A minibinder against a Planctomycetia AraC effector-binding domain-containing protein

The starting design is a helical minibinder of 63 residues, and its target is an AraC effector-binding domain-containing protein from Planctomycetia, possibly just one domain of it. Every structure and binding effect described here is computed, not measured.

Target: MNIEIVEEPIRFQLHGIEGVVENERYGEVGFRLMNEMWQVVKGAGIPTTGINHWVYLLGGRMFVGVELRSPQSLPTPDPIEPLEFELERYMKHVHVGPYQALPQKWAELKAELAGRSEVIGSPSLEVYGHHCAEPSKLETTILIGLRAKPA

Starting design: MTVEEIEELLLANQDPEYAWSIFVAFLLSMRNKGEEDYTEEEKRLIKIMEKIFKELYEKGLFN

The binder sits mainly on its second helix. That helix runs along the target's F31, M34, N35 and W38 and reaches a group of aromatics, W54, Y99 and Y128. At one end, binder D15 and E17 form salt bridges with target K42. At the other, binder R31 pairs with target E126. The binder's tail lies by target H131.

Design 1. The mutations are M1L and D15Y. Binder M1 grazes target Q39, and D15, in a loop, pairs with target K42. If you make both, predicted binding goes down. L1 meets target N35, while Y15 stays against K42 without a charge. Binder E17 also loses its salt bridge and hydrogen bonds. The lost charge pairing is the likely cost, though M1L may contribute.

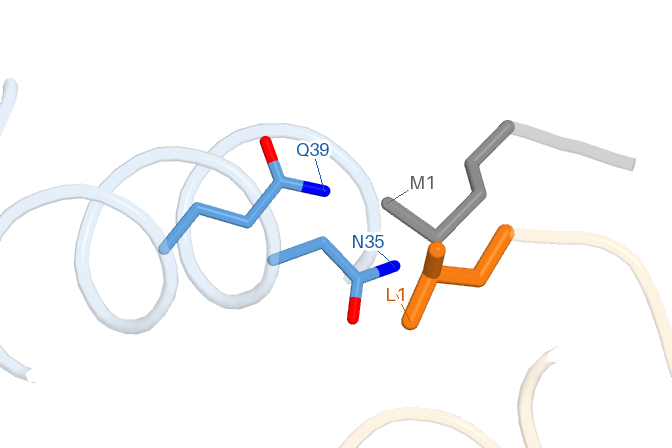
M1L near target N35 and Q39, with the old side chain gray, the new one orange and target residues blue. These views use one predicted model apiece and draw its polar contacts as dashes; a bond that most other predictions lack is treated as absent in the text.

Design 2. E17N, L28Y and S29N all change the second helix. E17 touches target W38, K42, T48 and G50, L28 sits among W54, Y99 and Y128, and S29 meets F31. Introducing the trio sharply lowers predicted binding. No reliable complex emerges. A lost charge or a crowded ring at binder position 28 could be responsible, but the effects cannot be separated.

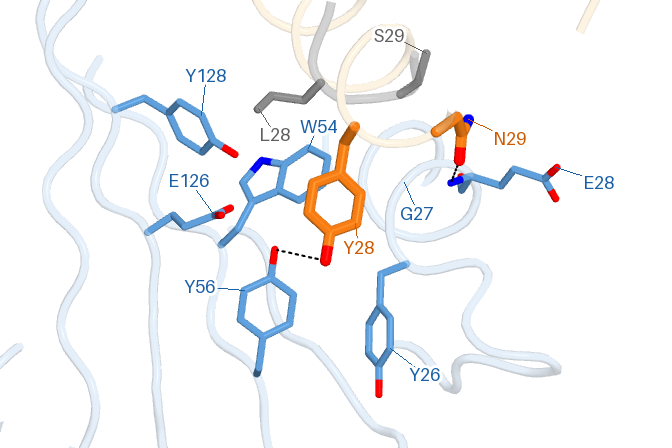
L28Y and S29N with target residues including W54, Y56 and Y128.

Design 3. F26T and S29L replace two binder residues that rest against target F31. Predicted affinity shows no real departure from the running best. T26 only brushes F31, and L29 turns to target E28. Binder M1 now reaches F31, perhaps compensating, so neither original side chain looks essential.

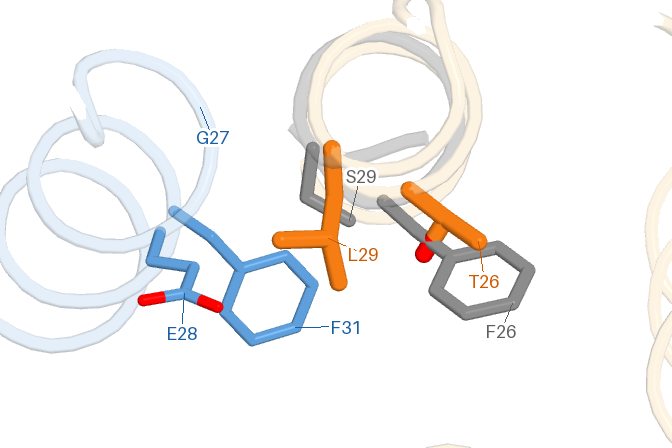
F26T and S29L beside target G27, E28 and F31.

Design 4. This combines Y18I, L27F and R31H. Binder Y18 lies across target W38, Q39 and K42, L27 touches Y99, and R31 contacts P103 and pairs with E126. Should these mutations be made, predicted recognition deteriorates greatly. The model cannot place the binder with confidence. Histidine, shorter and mostly neutral, probably cannot replace arginine's salt bridge, but any of the three could be at fault.

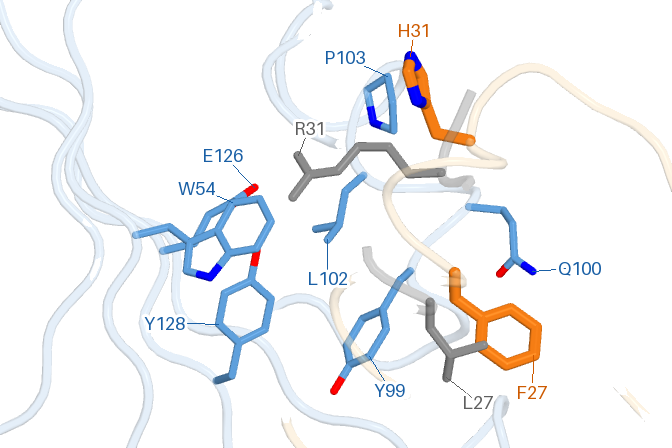
R31H and L27F with target residues including Y99, P103 and E126.

Design 5. Y57E changes a residue in the binder's third helix that has no consistent target contact. Under Y57E, predicted affinity holds about steady. The glutamate touches target H131 and hydrogen-bonds to it. A bond at this edge may gain little because water serves both partners nearly as well.

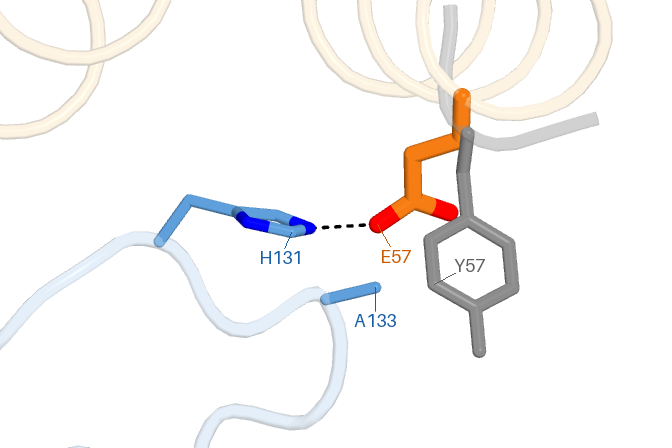
Y57E beside target H131 and A133.

Design 6. D15S alone replaces the binder aspartate paired with target K42. If you make this mutation, computed binding goes down. Serine still hydrogen-bonds to K42, but the salt bridge is gone. Together with design 1, this suggests that the lysine favors a negative charge here over either a neutral hydroxyl or a ring.

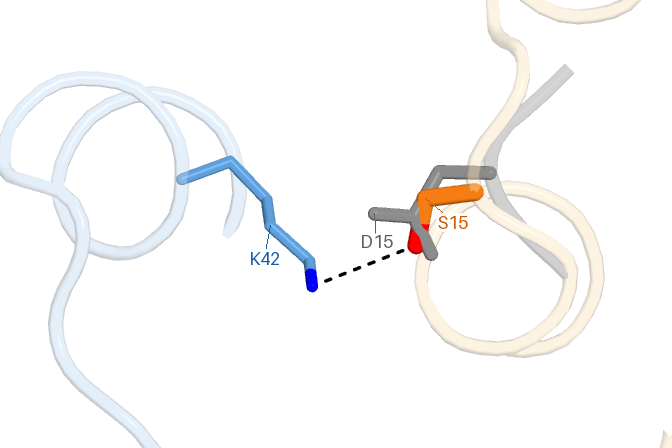
D15S beside target K42.

Design 7. Y18I and L28V alter the binder tyrosine spanning target W38, Q39 and K42 and the leucine among W54, Y99 and Y128. Introducing them lowers predicted binding. I18 keeps only K42. V28 keeps leucine's partners but, being shorter, may fill the space less well. Either the lost W38 contact or looser filling could explain the decline.

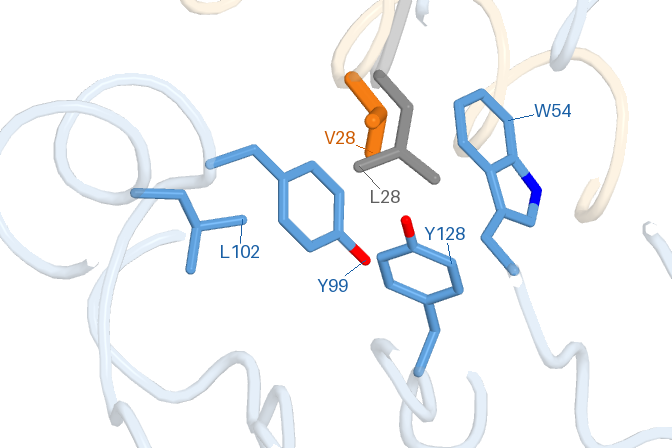
L28V among target W54, Y99, L102 and Y128.

Design 8. R31N replaces the binder's loop arginine, which touches target P103 and pairs with E126. Predicted affinity declines from the running best. N31 retains P103 but has no salt bridge, and binder W20 loses target C132. As a lone mutation, it points to the value of arginine's reach and charge.

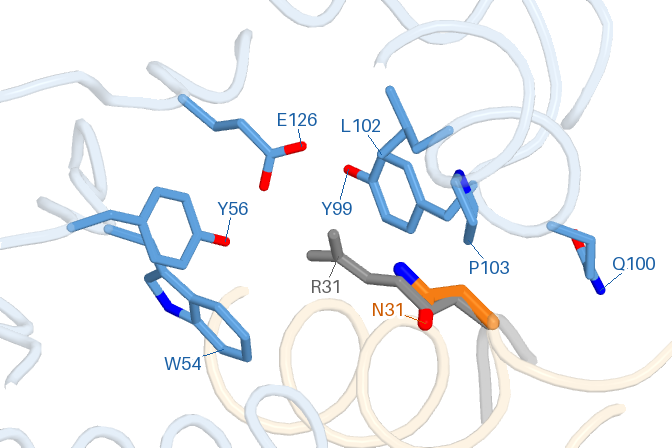
R31N with target residues including W54, P103 and E126.

Design 9. The mutations are Y18Q and W20L. Binder Y18 covers target W38, Q39 and K42, while W20 lies against H130, H131, C132 and L138. Should both be made, predicted recognition continues essentially unaltered. Q18 keeps W38 and K42, and L20 keeps only H131, which binder F23 now also touches. Neither ring seems indispensable, and glutamine may preserve enough of tyrosine's reach.

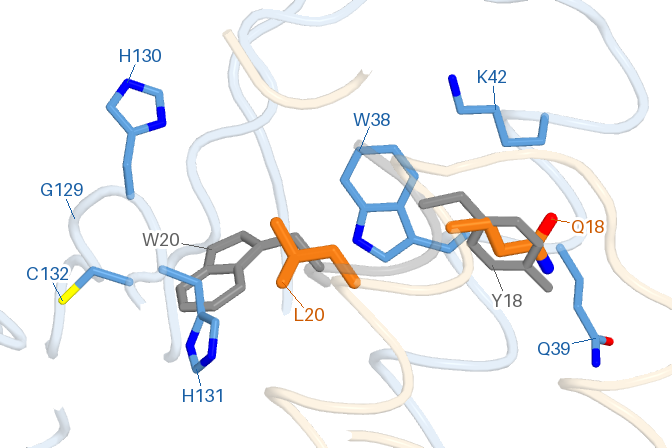
W20L and Y18Q with target residues including W38, K42 and H131.

Design 10. F26M, R31Q and Y38V come together. Binder F26 touches target F31, binder R31 contacts P103 and E126, and binder Y38 hydrogen-bonds to Q100. Under these mutations, predicted affinity falls steeply. M26 hardly reaches F31, Q31 keeps only P103, and V38 has no lasting contact. The missing salt bridge fits design 8, and the other losses may deepen the drop.

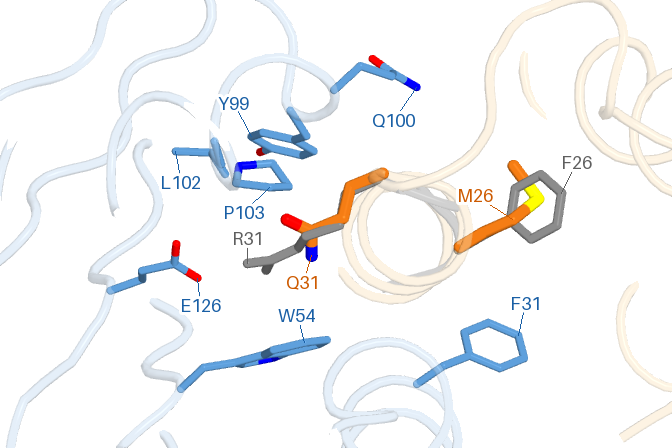
R31Q and F26M with target residues including F31, P103 and E126.

Design 11. S21A changes a serine in the binder's second helix that touches target W38 and hydrogen-bonds to N52. If you make S21A, predicted binding goes up, and this becomes the running best. A21 nestles against M34 and W38, and binder Y18 gains a hydrogen bond to target N35. Alanine favors helices and suits these nonpolar neighbors, which probably outweighs the lost bond to N52.

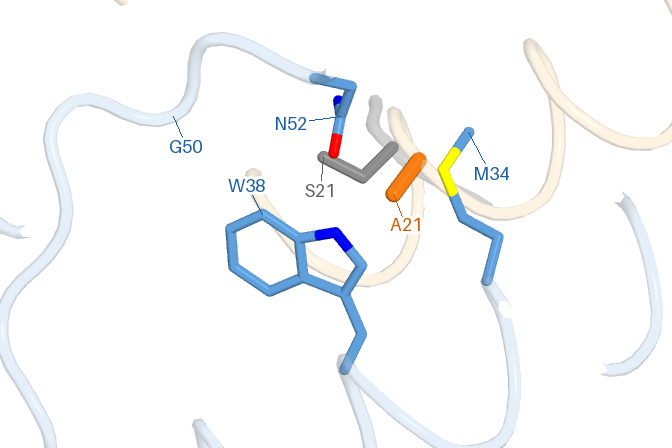
S21A among target M34, W38, G50 and N52.

Design 12. Y18Q and L28F go onto the S21A design. Binder Y18 contacts target N35, W38, Q39 and K42, and L28 sits among W54, Y99 and Y128. Introducing the pair greatly lowers predicted binding, leaving no trustworthy binding mode. Since Y18Q was tolerated in design 9, albeit on another background, suspicion falls on L28F. As in design 2, a rigid ring may not fit here.

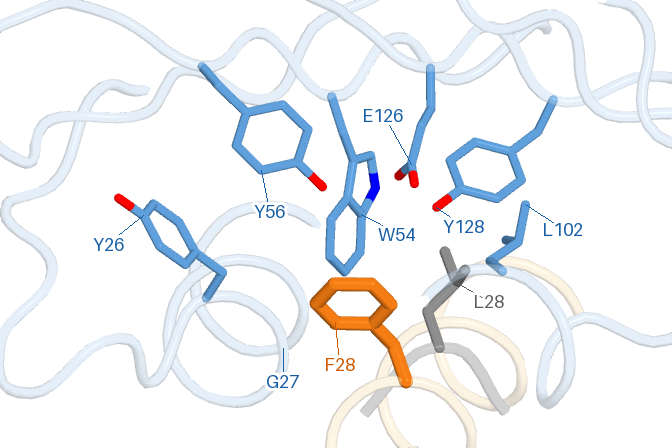
L28F with target residues including W54, L102 and Y128.

Design 13. This makes M1L, W20Y and L27V. Binder M1 now touches target F31, W20 lies along H130 to C132 and L138, and L27 meets Y99. Predicted affinity drops far below the running best. L1 and V27 keep their partners. Y20 loses C132 and L138 but hydrogen-bonds to Y99 and the G129 backbone. These contacts do not explain so large a fall.

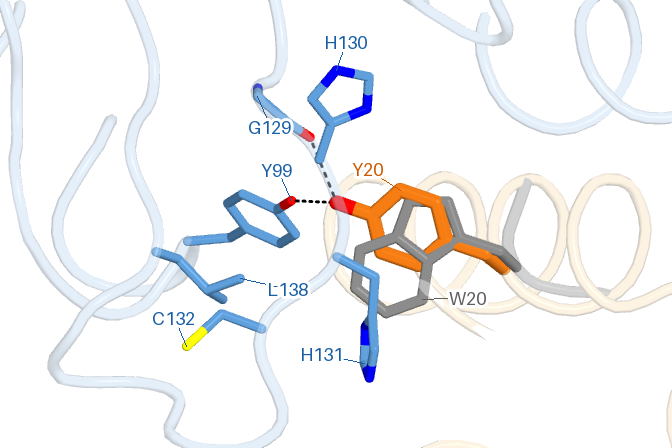
W20Y with target residues including Y99, G129 and H131.

Design 14. I22L, V24I and L27I adjust the binder's second helix. I22 touches target N35, V24 touches M34 and Y99, and L27 touches Y99. Should all three be made, predicted recognition improves, and they join S21A in the running best. L22 adds target F31, I24 adds Y128, and I27 adds Q100. Binder W20 and F23 also reach Y99. Small changes in hydrophobic shape probably tighten the fit, though no single mutation can take the credit.

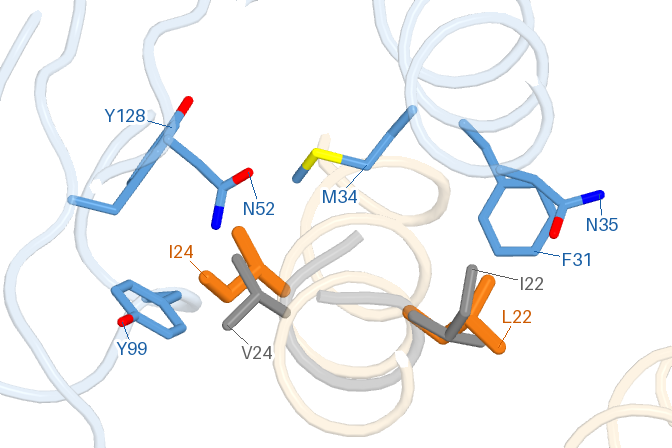
V24I and I22L with target residues including F31, M34, Y99 and Y128.

Design 15. W20Q replaces the binder tryptophan, now against target Y99, H131 and L138. Under W20Q, predicted affinity is roughly unchanged. Glutamine keeps H131 and hydrogen-bonds to the G129 backbone, which may offset the lost ring contacts. As in design 9, tryptophan appears replaceable, but the running best retains it.

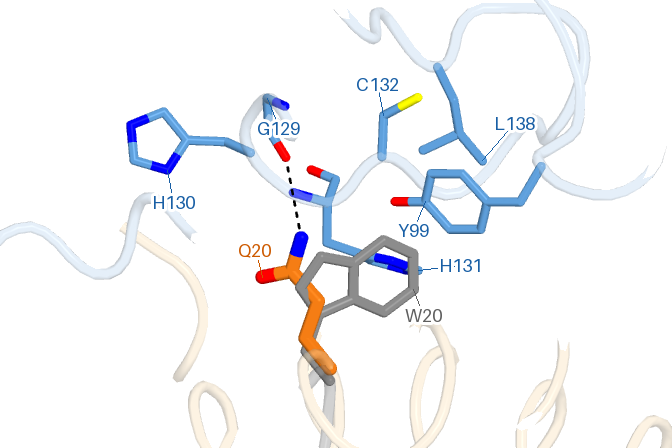
W20Q with target residues including Y99, G129, H131 and L138.

Design 16. E17K reverses the charge of a binder residue that touches target W38 and pairs with K42. If you make E17K, expected binding goes down. K17 keeps W38, touches G50 and hydrogen-bonds to the T48 backbone, but it loses the salt bridge and approaches target R69. This positively charged patch likely favors an acid.

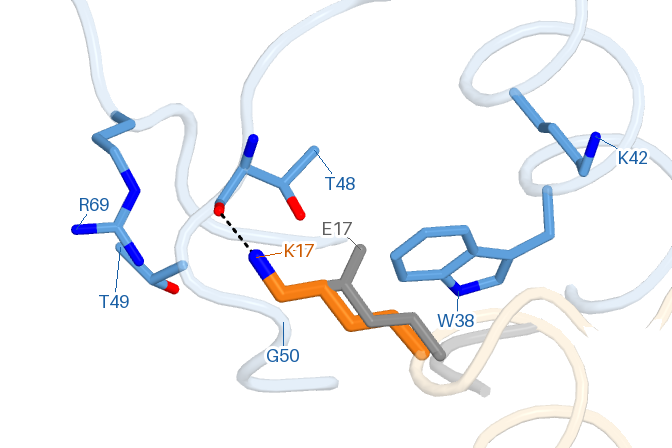
E17K with target residues including W38, K42, T48 and R69.

Design 17. The mutations are E17W, Y18S and S29Q. Binder E17 and Y18 both contact target W38 and K42, Y18 also bonds to N35, and S29 skims G27, E28 and F31. Introducing them lowers predicted binding by a wide margin. The binder shifts: W17 moves against M34, W38 and N52, S18 keeps only N35, and Q29 finds no stable partner. Binder D15 leaves K42, and M1 and I6 leave F31. A bulky ring replacing an anchoring charge may drive the shift, though it is not tested alone.

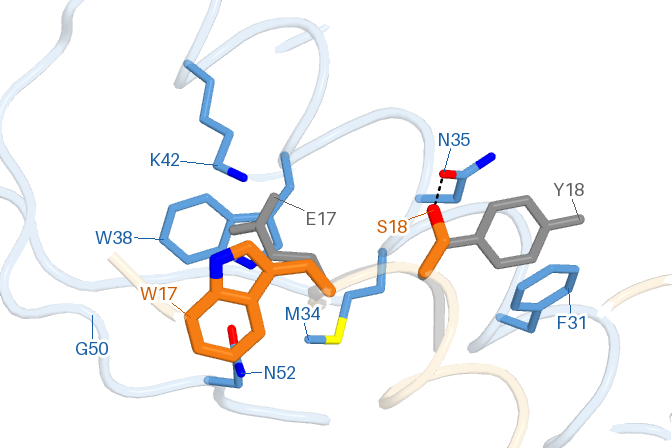
E17W and Y18S, with the old binder laid onto the new pose, near target residues including M34, W38 and K42.

Design 18. F23Y and L28M change the binder phenylalanine against target Y99 and the leucine against W54 and Y128. Predicted affinity improves over the running best, and both are kept. Y23 stays on Y99, while M28 keeps W54 and trades Y128 for L102. Binder W20 gains a hydrogen bond to Y99, and A25 reaches W54. Flexible methionine may fit where valine seemed short and rings seemed bulky, but F23Y could share the credit.

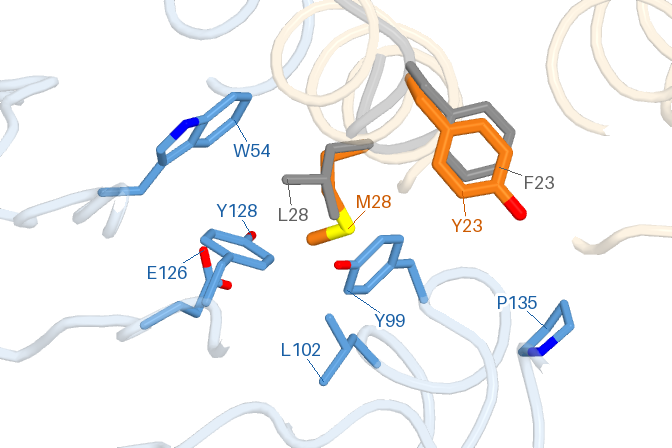
L28M and F23Y with target residues including W54, Y99, L102 and Y128.

Design 18 is the best overall. It carries S21A, I22L, F23Y, V24I, L27I and L28M, has a confidently modelled interface, and is predicted to bind far better than the start.

Final design: MTVEEIEELLLANQDPEYAWALYIAFIMSMRNKGEEDYTEEEKRLIKIMEKIFKELYEKGLFN

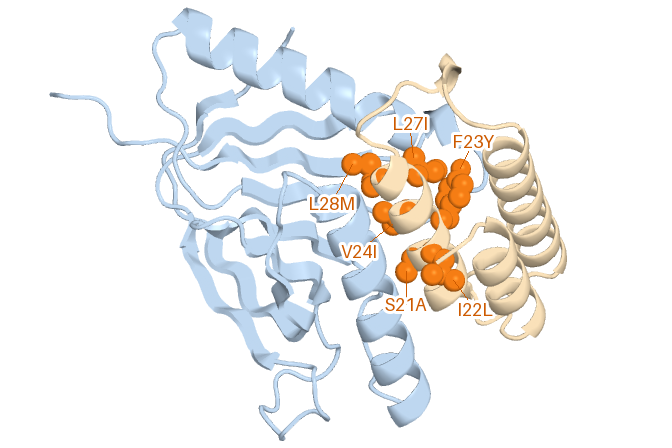
The final complex, with the target pale blue, the binder pale orange and side chains that differ from the start as orange spheres.

The predictions favor a helix with a closely fitted nonpolar face and a charged anchor at each end. Binder positions 15 and 17 want acids facing target K42, and position 31 wants arginine facing target E126. Between them, alanine suits position 21 against target M34 and W38. The favored combination puts leucine at 22 by target F31, isoleucine at 24 and 27 and tyrosine at 23 around target Y99, and methionine at 28 against target W54 and L102. These last five choices are supported only in groups.

Binder positions 18, 20, 26, 29 and 57 tolerate some substitutions, although position 18 seems to need a side chain that still reaches target W38. The predictions argue against neutralizing or reversing the anchoring charges and, less firmly, against an aromatic ring or valine at binder position 28. An added hydrogen bond at the edge of the site does not by itself promise better predicted binding.